The target is the AraC-type arabinose-binding/dimerisation domain-containing protein from Deinococci.

Target sequence: MNLLEKARYGAVRGVELLADHPEVRLVLFSLQEGQEVKGRGEPWVFLLALEGEGVLWAGERSLEARAGTLLMAEPGEPHGARAGQGRFLVLGIIAPRP
Starting binder, 85 residues: NQAEKAFEGFRKLFRIVAETSEDEEDIEELFNIIFLAMVELAKATPDFGEKRLKAYVQELKKEFSDYADIFDSFIYDIKQLFASQ

Predicted starting complex, target first:
């Protein structure tokens, strides 16, 4: 599995479901400037920036993110990712699946 | 509880990565990602702690013995990662 090769950028944000099992879901978000992804109601959620720059947030916490930035959302916390300037690749781990 | 189910999810994800990744560099990168997420969860989970995470990673090393050197590096890193905030 090569995450960078799975990225799909376009006029609509890319959402690639890489694994989907009761125990864990793995999702890849390919965001361009002006694009974002939001979630709520999931159990534990982990957002990892893989490439580019943007913002990761969970509840009231917010981080300026670049490759290697990890943010964890606790069960039920609203969370999301927003591209900064250019492309922003974010991996999501959701465990367990809602 | 939700945290225990999440750790079961991480174990499943290690297996998925090992079975579907095409080369060793991709496996190591993805394993590192899962490990960092596990550390954050352990730090946020009462009564889990550094010792319990180390024991859990030791069990993962046994299951994923082809990648034992990677899990050994995880075990080495746990103390530092818990000490950082």
């Amino acid at each position: 599995m090569n995450l960078l090769e799975k990225a799909r950028y376009g006029a609509v944000r890319g959402v690639e479901l890489l694994a989907d099992h009761p125990e864990v879901r793995l999702v890849l978000f390919s965001l361009q400037e002006g694009q974002e992804v939001k979630g709520r109601g999931e159990p534990w959620v982990f957002l990892l920036a893989l490439e580019g720059e943007g913002v990761l947030w969970a509840g009231e916490r917010s981080l300026e993110a670049r490759a290697g930035t990890l943010l964890m959302a606790e069960p039920g916390e609203p969370h999301g990712a927003r591209a900064g300037q250019g492309r922003f690749l974010v991996l999501g781990i959701i465990a367990p699946r809602p | 509880n939700q945290a225990e189910k999440a750790f079961e999810g991480f174990r499943k994800l290690f297996r998925i990565v090992a079975e579907t990744s095409e080369d060793e560099e991709d496996i190591e990168e993805l394993f590192n990602i899962i490990f960092l997420a596990m550390v954050e969860l352990a730090k946020a989970t009462p009564d889990f702690g550094e010792k319990r995470l180390k024991a859990y990673v030791q069990e993962l090393k046994k299951e994923f013995s082809d990648y034992a050197d990677i899990f050994d590096s995880f075990i080495y890193d746990i103390k530092q990662l818990f000490a950082s905030q």

Every structure and every outcome described here was computed from a modelled interface, and none was measured in a laboratory.

The first mutant carried three replacements: alanine 3 to aspartate and isoleucine 16 to valine, both on the binder's first helix, and leucine 36 to valine on its second. Binding to the target under these replacements was predicted to be severely impaired, so the starting design stayed the current lead. In that lead, Ile16 packed against the target's Ala19 and His21, while Ala3 and Leu36 only grazed Trp44 and Leu70. The model couldn't settle the mutant on the target, so there were no new contacts to read. One plausible cause is the charge brought in beside Trp44, but the three changes were never separated.

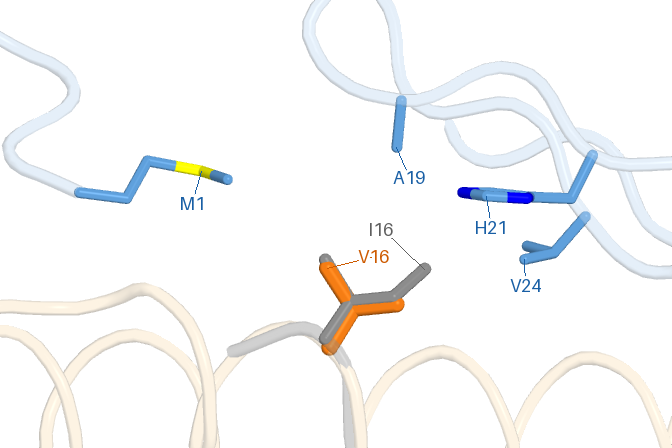
Isoleucine 16 to valine, laid onto the earlier design's pose, with the old side chain in gray, the new one in orange and the target's Met1, Ala19, His21 and Val24 in blue. Here and below, any dashes link polar atoms that lie close in one sampled model; only those that persist from model to model count as bonds in the text.

The next mutant put four replacements into the same lead: alanine 3 to tyrosine, alanine 6 to leucine and leucine 13 to phenylalanine on helix 1, with alanine 44 to proline on helix 2. Against the target, this set was predicted to make a far worse binder, and the lead didn't change. Before the edits, Ala6 sat on the target's Trp44 and Ala95, Ala44 also touched Trp44, and Leu13 filled a patch of Val24, Leu26 and Ile93. No dependable placement came back for the mutant. Three of the new side chains were bulkier, and proline tends to disturb a helix, so crowding and a bent helix are both reasonable suspects.

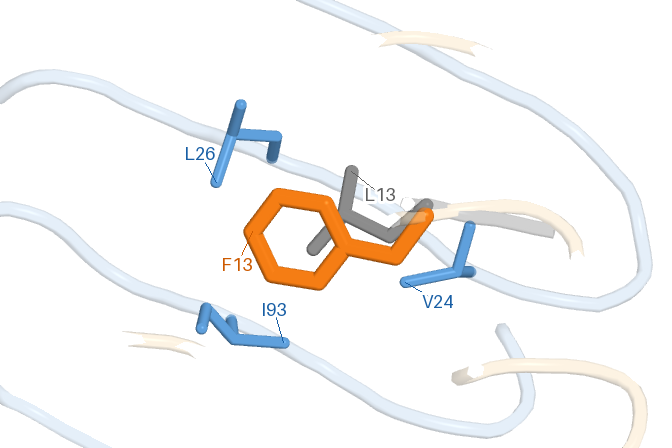
Leucine 13 to phenylalanine, laid onto the earlier design's pose, near the target's Val24, Leu26 and Ile93.

All four replacements in the third mutant fell on helix 1: alanine 3 to phenylalanine, alanine 6 to tyrosine, glutamate 8 to isoleucine and lysine 12 to methionine. Scoring of this set against the target placed it far below the current lead, which was kept. In the lead, Lys12 lay along the target's His21, Glu23 and Val24, and Glu8 brushed Glu23. The mutant's pose was too uncertain to show what replaced those contacts. Large rings at 3 and 6, where the lead had only alanines near Trp44, may have been too big for the space, though the other two changes can't be cleared.

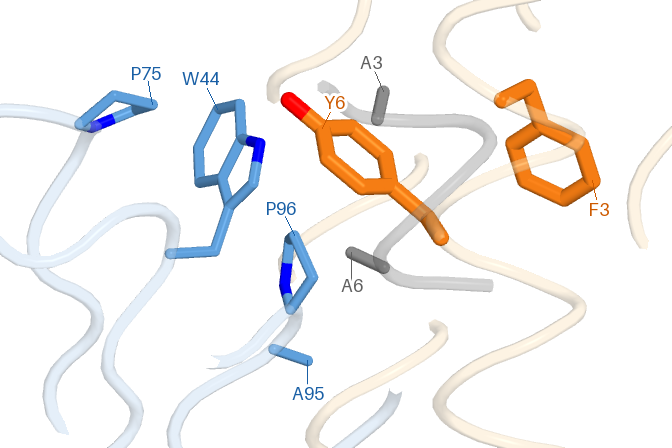
Alanine 6 to tyrosine and alanine 3 to phenylalanine, laid onto the earlier design's pose, near the target's Trp44, Pro75, Ala95 and Pro96.

Another helix 1 mutant followed, with alanine 3 to valine, lysine 5 to serine and leucine 13 to histidine. Under these replacements, the interface with the target was expected to become much weaker, and the lead stood. Lys5 had rested on the target's Pro96, and Leu13 on Val24, Leu26 and Ile93. Again, the model gave no trustworthy interface for the mutant. The likeliest reason is polarity: histidine is a poor match for three greasy target side chains. Serine is also too short to replace much of lysine's reach.

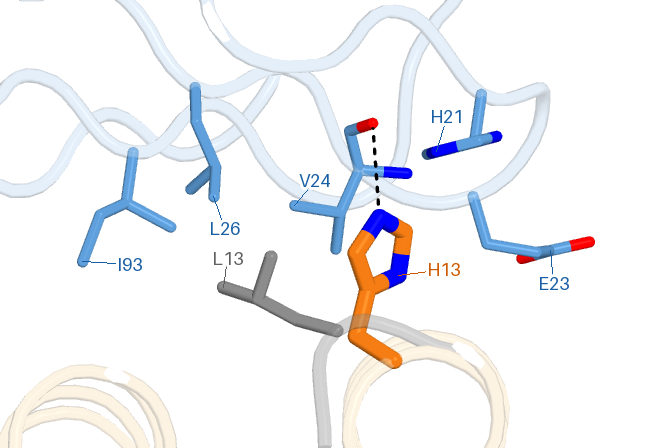
Leucine 13 to histidine, near the target's His21, Glu23, Val24, Leu26 and Ile93.

The fifth mutant changed lysine 5 to arginine and lysine 12 to leucine on helix 1, and serine 21 to threonine in the loop after it. Binding to the target under these replacements was predicted to be improved, and this mutant became the current lead. Arg5 kept its contact with the target's Pro96 and added a salt bridge with Glu23. Leu12 gave up Glu23 and Val24 but stayed on His21. Thr21, where serine had only skimmed Met1, now packed there and hydrogen-bonded to that residue's backbone. Arg5's new charge pairing probably helped, but the three changes arrived together and the credit can't be divided.

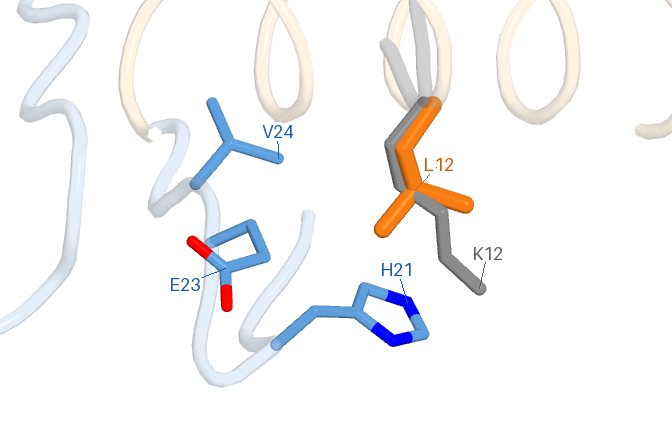
Lysine 12 to leucine, near the target's His21, Glu23 and Val24.

Built on that new lead, the next mutant took alanine 3 to proline, alanine 6 to glutamine and leucine 12 to phenylalanine on helix 1, plus leucine 41 to glutamine on helix 2. Against the target, this combination was predicted to make a much worse binder, so the lead carried on. Leu41 had packed on the target's Trp44 and Phe46, with Ala6 also on Trp44. The mutant couldn't be docked with any certainty. Polar glutamines beside these aromatic residues probably cost something, though proline in a helix is a suspect too.

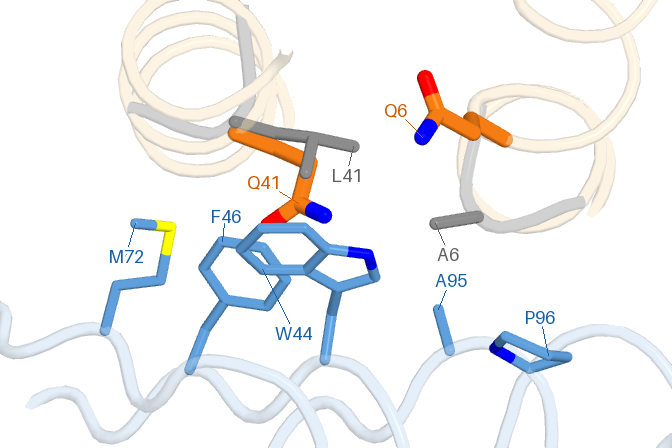
Leucine 41 to glutamine and alanine 6 to glutamine, laid onto the earlier design's pose, near the target's Trp44, Phe46, Met72, Ala95 and Pro96.

Helix 1 alone was altered in the seventh mutant: glutamine 2 to glutamate, phenylalanine 10 to arginine and leucine 12 to alanine. Scoring of this set against the target placed it far below the current lead, which was retained. In the lead, Gln2 lay against the target's Pro43 and Pro75, Phe10 against Phe46 and Leu12 against His21. The modelled complex was too vague to show new contacts. Arginine 10 swapped a greasy side chain for a charged one facing Phe46, and that seems the plainest objection. Glutamate 2 also put a negative charge near the target's Glu42.

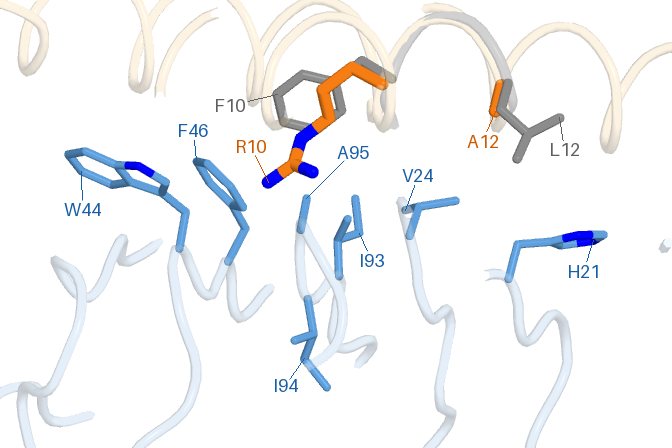
Leucine 12 to alanine and phenylalanine 10 to arginine, laid onto the earlier design's pose, near the target's His21, Val24, Trp44, Phe46, Ile93, Ile94 and Ala95.

The eighth mutant had alanine 3 to lysine, glycine 9 to leucine and threonine 20 to phenylalanine on helix 1, and isoleucine 33 to methionine on helix 2. Under these replacements, the interface with the target was expected to become far weaker, leaving the lead unchanged. Ile33 had packed on the target's Leu48 and Leu91, Thr20's backbone had hydrogen-bonded to Met1's, and Gly9 had passed close to Glu23 and Val24. None of this could be followed into the mutant, whose placement was unreliable. Adding bulk at glycine 9, so near the target, may have forced the surfaces apart.

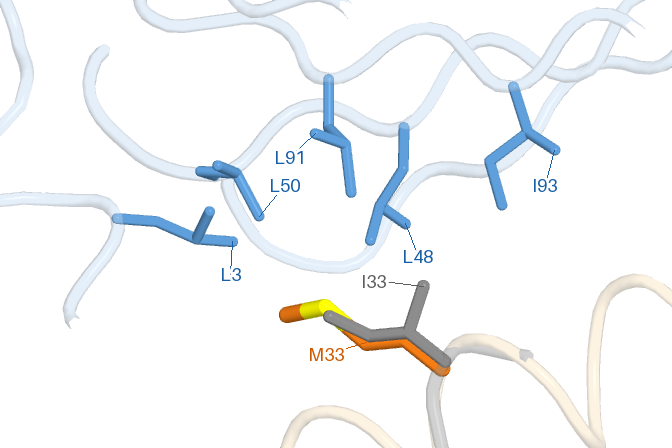
Isoleucine 33 to methionine, laid onto the earlier design's pose, near the target's Leu3, Leu48, Leu50, Leu91 and Ile93.

Next came phenylalanine 10 to leucine on helix 1, with alanine 37 to proline and glutamate 40 to glutamine on helix 2. Binding to the target under these replacements was predicted to be impaired, though less drastically than in the mutants that wouldn't settle, and the lead was kept. Here the contacts were readable. Residues 10 and 37 both stayed on the target's Phe46, and Gln40 touched Leu70 as well as Met72. The losses were elsewhere: Arg5 left Glu23, Ile16 left His21 and Ile33 left Leu91. Proline 37 may have shifted the helix, but nothing isolates it.

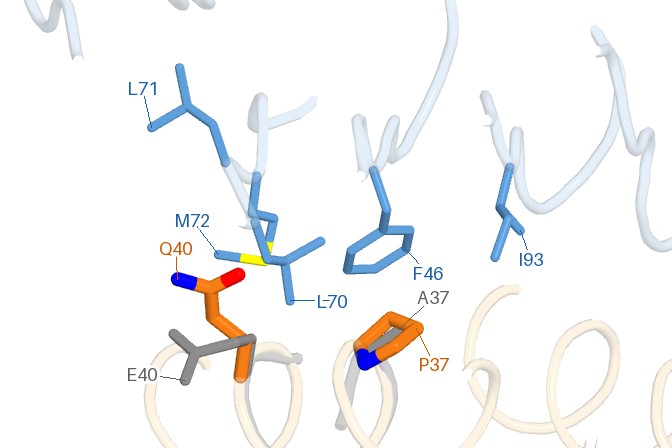
Glutamate 40 to glutamine and alanine 37 to proline, near the target's Phe46, Leu70, Leu71, Met72 and Ile93.

The tenth mutant combined leucine 13 to phenylalanine on helix 1 with aspartate 26 to asparagine and glutamate 40 to lysine on helix 2. Against the target, it was predicted to make a worse binder, and the lead held its place. Phe13 kept the target's Leu26 and Ile93 but lost Val24. Asn26 hydrogen-bonded to Met1's backbone, and Lys40 packed on Leu70 and Met72. Meanwhile Ile16 lost His21, Ile33 lost Leu91 and Thr45 lost Trp44. The larger ring at 13 perhaps fitted less neatly than leucine, which would suit the scattered losses.

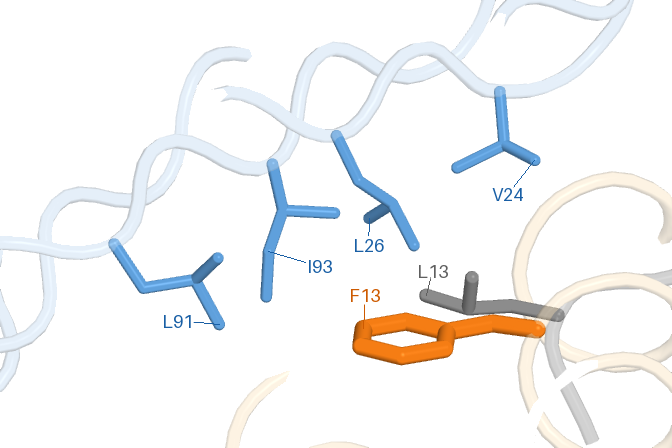
Leucine 13 to phenylalanine, near the target's Val24, Leu26, Leu91 and Ile93.

Helix 2 took every change in the next mutant: leucine 30 to lysine, isoleucine 33 to alanine, glutamate 40 to phenylalanine and leucine 41 to asparagine. Scoring of this set against the target placed it far below the current lead, so nothing was carried forward. In the lead, Leu30 covered the target's Met1 and Leu3, Ile33 covered Leu48 and Leu91, and Leu41 covered Trp44 and Phe46. The mutant had no pose worth interpreting. Three greasy contacts had been shrunk or made polar at once, which is probably reason enough.

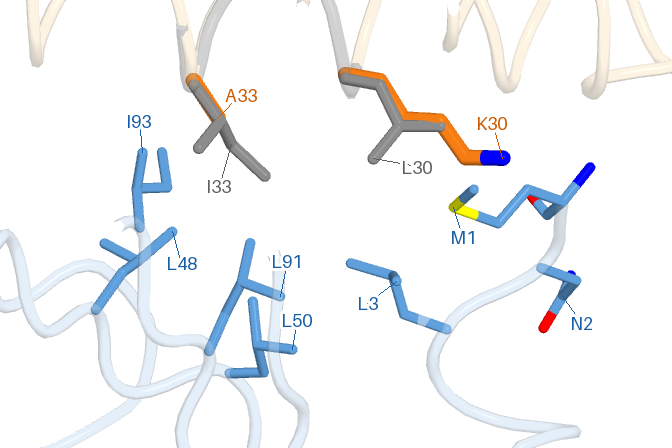
Isoleucine 33 to alanine and leucine 30 to lysine, laid onto the earlier design's pose, near the target's Met1, Asn2, Leu3, Leu48, Leu50, Leu91 and Ile93.

The twelfth mutant changed arginine 5 to phenylalanine on helix 1, and on helix 2 alanine 37 to serine, leucine 41 to glutamine and alanine 44 to leucine. Under these replacements, the interface with the target was expected to become much weaker, and the lead remained. Arg5 had held its salt bridge with the target's Glu23, Ala37 had sat on Phe46, and Ala44 on Trp44 and Met72. The model found no clear home for the mutant. Phenylalanine can't pair with Glu23's charge, so that bridge was necessarily given up, alongside three other changes.

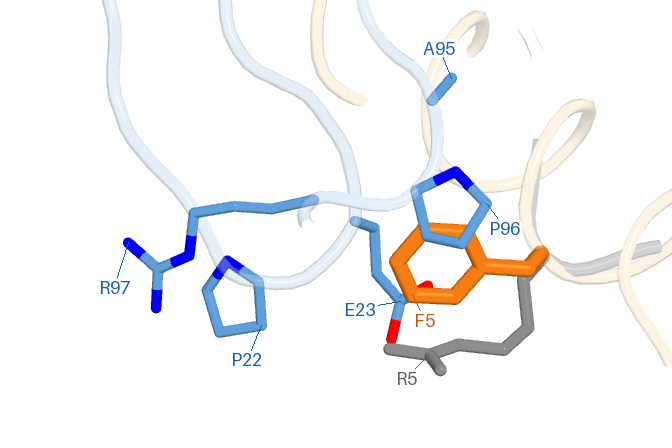
Arginine 5 to phenylalanine, laid onto the earlier design's pose, near the target's Pro22, Glu23, Ala95, Pro96 and Arg97.

In the thirteenth mutant, arginine 5 became lysine and leucine 12 became arginine on helix 1, while alanine 44 became serine on helix 2. Binding to the target under these replacements was predicted to be badly impaired, and the lead stayed put. Lys5 kept Pro96 but lost Glu23. Arg12 picked up a salt bridge with that same glutamate, and touched His21 and Val24 too. Ser44 made only light contact with Trp44, Met72 and Glu74, and both Ile33's contact with Leu91 and Thr45's with Trp44 disappeared. With the salt bridge moved rather than lost, the contacts don't fully explain so large a drop.

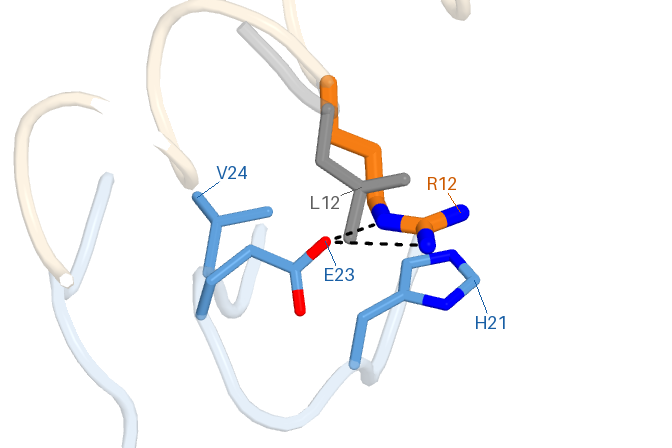
Leucine 12 to arginine, near the target's His21, Glu23 and Val24.

The mutant after that took glutamine 2 to arginine and phenylalanine 10 to leucine on helix 1, and glutamate 29 to leucine and glutamate 40 to asparagine on helix 2. Against the target, it was predicted to make a better binder, and it became the current lead. Arg2 formed a salt bridge with the target's Glu42 and stayed on Pro75. Leu10 still packed on Phe46, Leu29 newly reached Met1, and Asn40 touched Leu70 and Met72. Asp26, itself unchanged, now hydrogen-bonded to the backbone of Asn2 and Leu3. Some contacts went, including Thr21's hydrogen bond to Met1. Opposite charges meeting at Glu42 probably helped, but no single change was isolated.

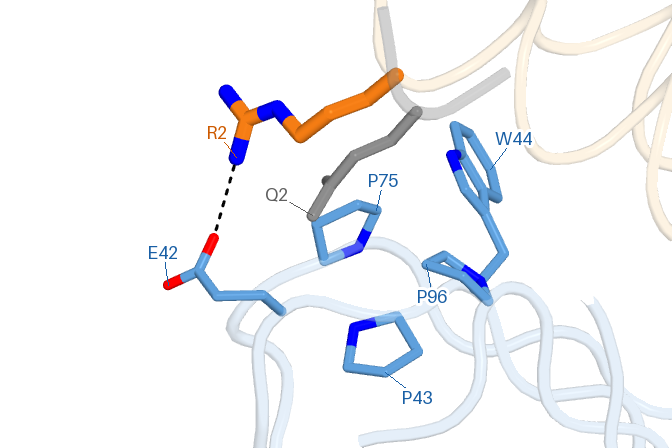
Glutamine 2 to arginine, near the target's Glu42, Pro43, Trp44, Pro75 and Pro96.

From this lead, the next mutant changed arginine 5 to glutamine, alanine 6 to valine and leucine 10 to tyrosine on helix 1, and aspartate 26 to glutamine on helix 2. Scoring of this set against the target placed it far below the current lead, which was kept. Arg5's salt bridge with Glu23 and Asp26's hydrogen bonds to the backbone of Asn2 and Leu3 were the main polar contacts at stake. No firm pose emerged to show what survived. Uncharged glutamine can't form a salt bridge, so at least that was lost at position 5.

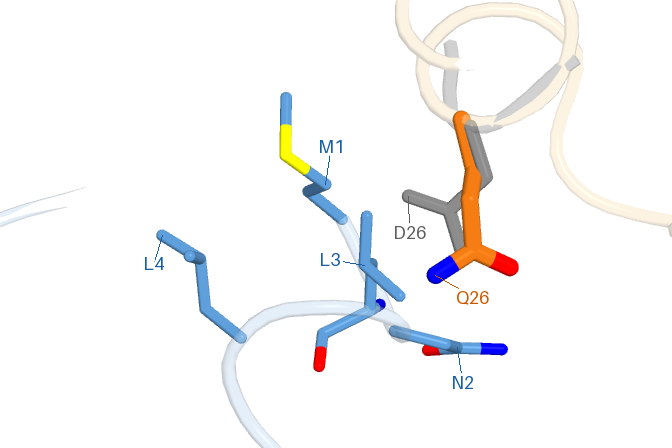
Aspartate 26 to glutamine, laid onto the earlier design's pose, near the target's Met1, Asn2, Leu3 and Leu4.

The sixteenth mutant carried alanine 18 to asparagine on helix 1, aspartate 26 to leucine on helix 2 and glutamine 85 to asparagine at the chain's end. Under these replacements, the interface with the target was expected to become far weaker, and the lead was unchanged. Ala18 and Gln85 had no steady contact with the target, whereas Asp26 touched Met1, Asn2 and Leu3 and hydrogen-bonded to the backbone of the last two. The mutant's own interface couldn't be read. Leucine's side chain can't make those hydrogen bonds, so position 26 is the leading suspect, though not a proven one.

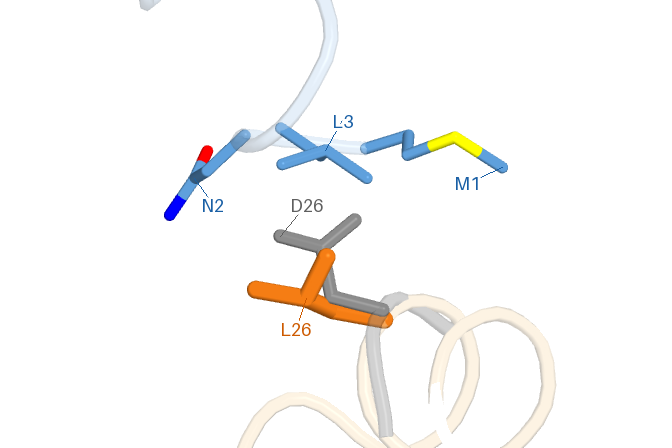
Aspartate 26 to leucine, laid onto the earlier design's pose, near the target's Met1, Asn2 and Leu3.

That left the fourteenth mutant as the overall best, predicted to be a far better binder than the starting design.

Best design: NRAERAFEGLRLLFRIVAETTEDEEDIELLFNIIFLAMVNLAKATPDFGEKRLKAYVQELKKEFSDYADIFDSFIYDIKQLFASQ

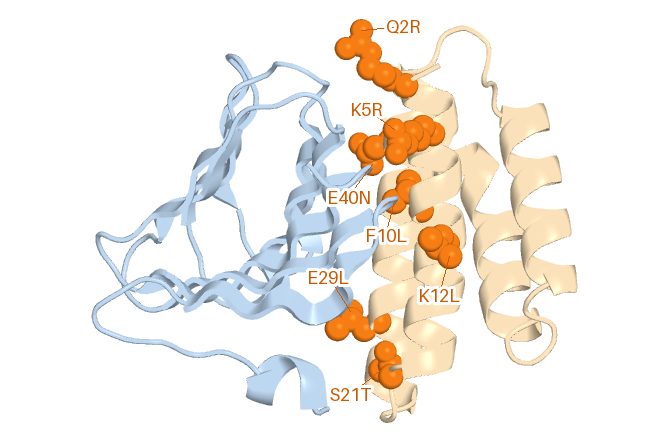
The whole final complex, with the target in pale blue, the binder in pale orange and the side chains that differ from the start as orange spheres.

So what does this target want from a binder? The predictions favor a greasy core with charges at its edge. On the binder, Leu13, Ile33 and Leu41 cover the target's Val24, Leu26, Leu48, Leu91, Ile93, Trp44 and Phe46. Polar replacements at 13 and 41 appeared only in mutants that fared far worse, and phenylalanine at 13 never appeared in a better one. Leucine at 10 suits Phe46 and at 12 suits His21, while small alanines at 6, 37 and 44 sit well near Trp44 and Phe46. Alanine 3 is best left alone too, since six different replacements there all came in failing sets.

At the edge, arginine at 5 and 2 can meet the target's Glu23 and Glu42, and aspartate at 26 can hold the backbone near the target's start. Position 40 looks more forgiving: glutamine, lysine and asparagine all kept contact there, though only asparagine came in an improved mutant. The things to avoid are bulk or proline in place of the small helix residues, and polar groups over the greasy core. Because replacements always came in groups, these are leanings to test one at a time, not settled rules.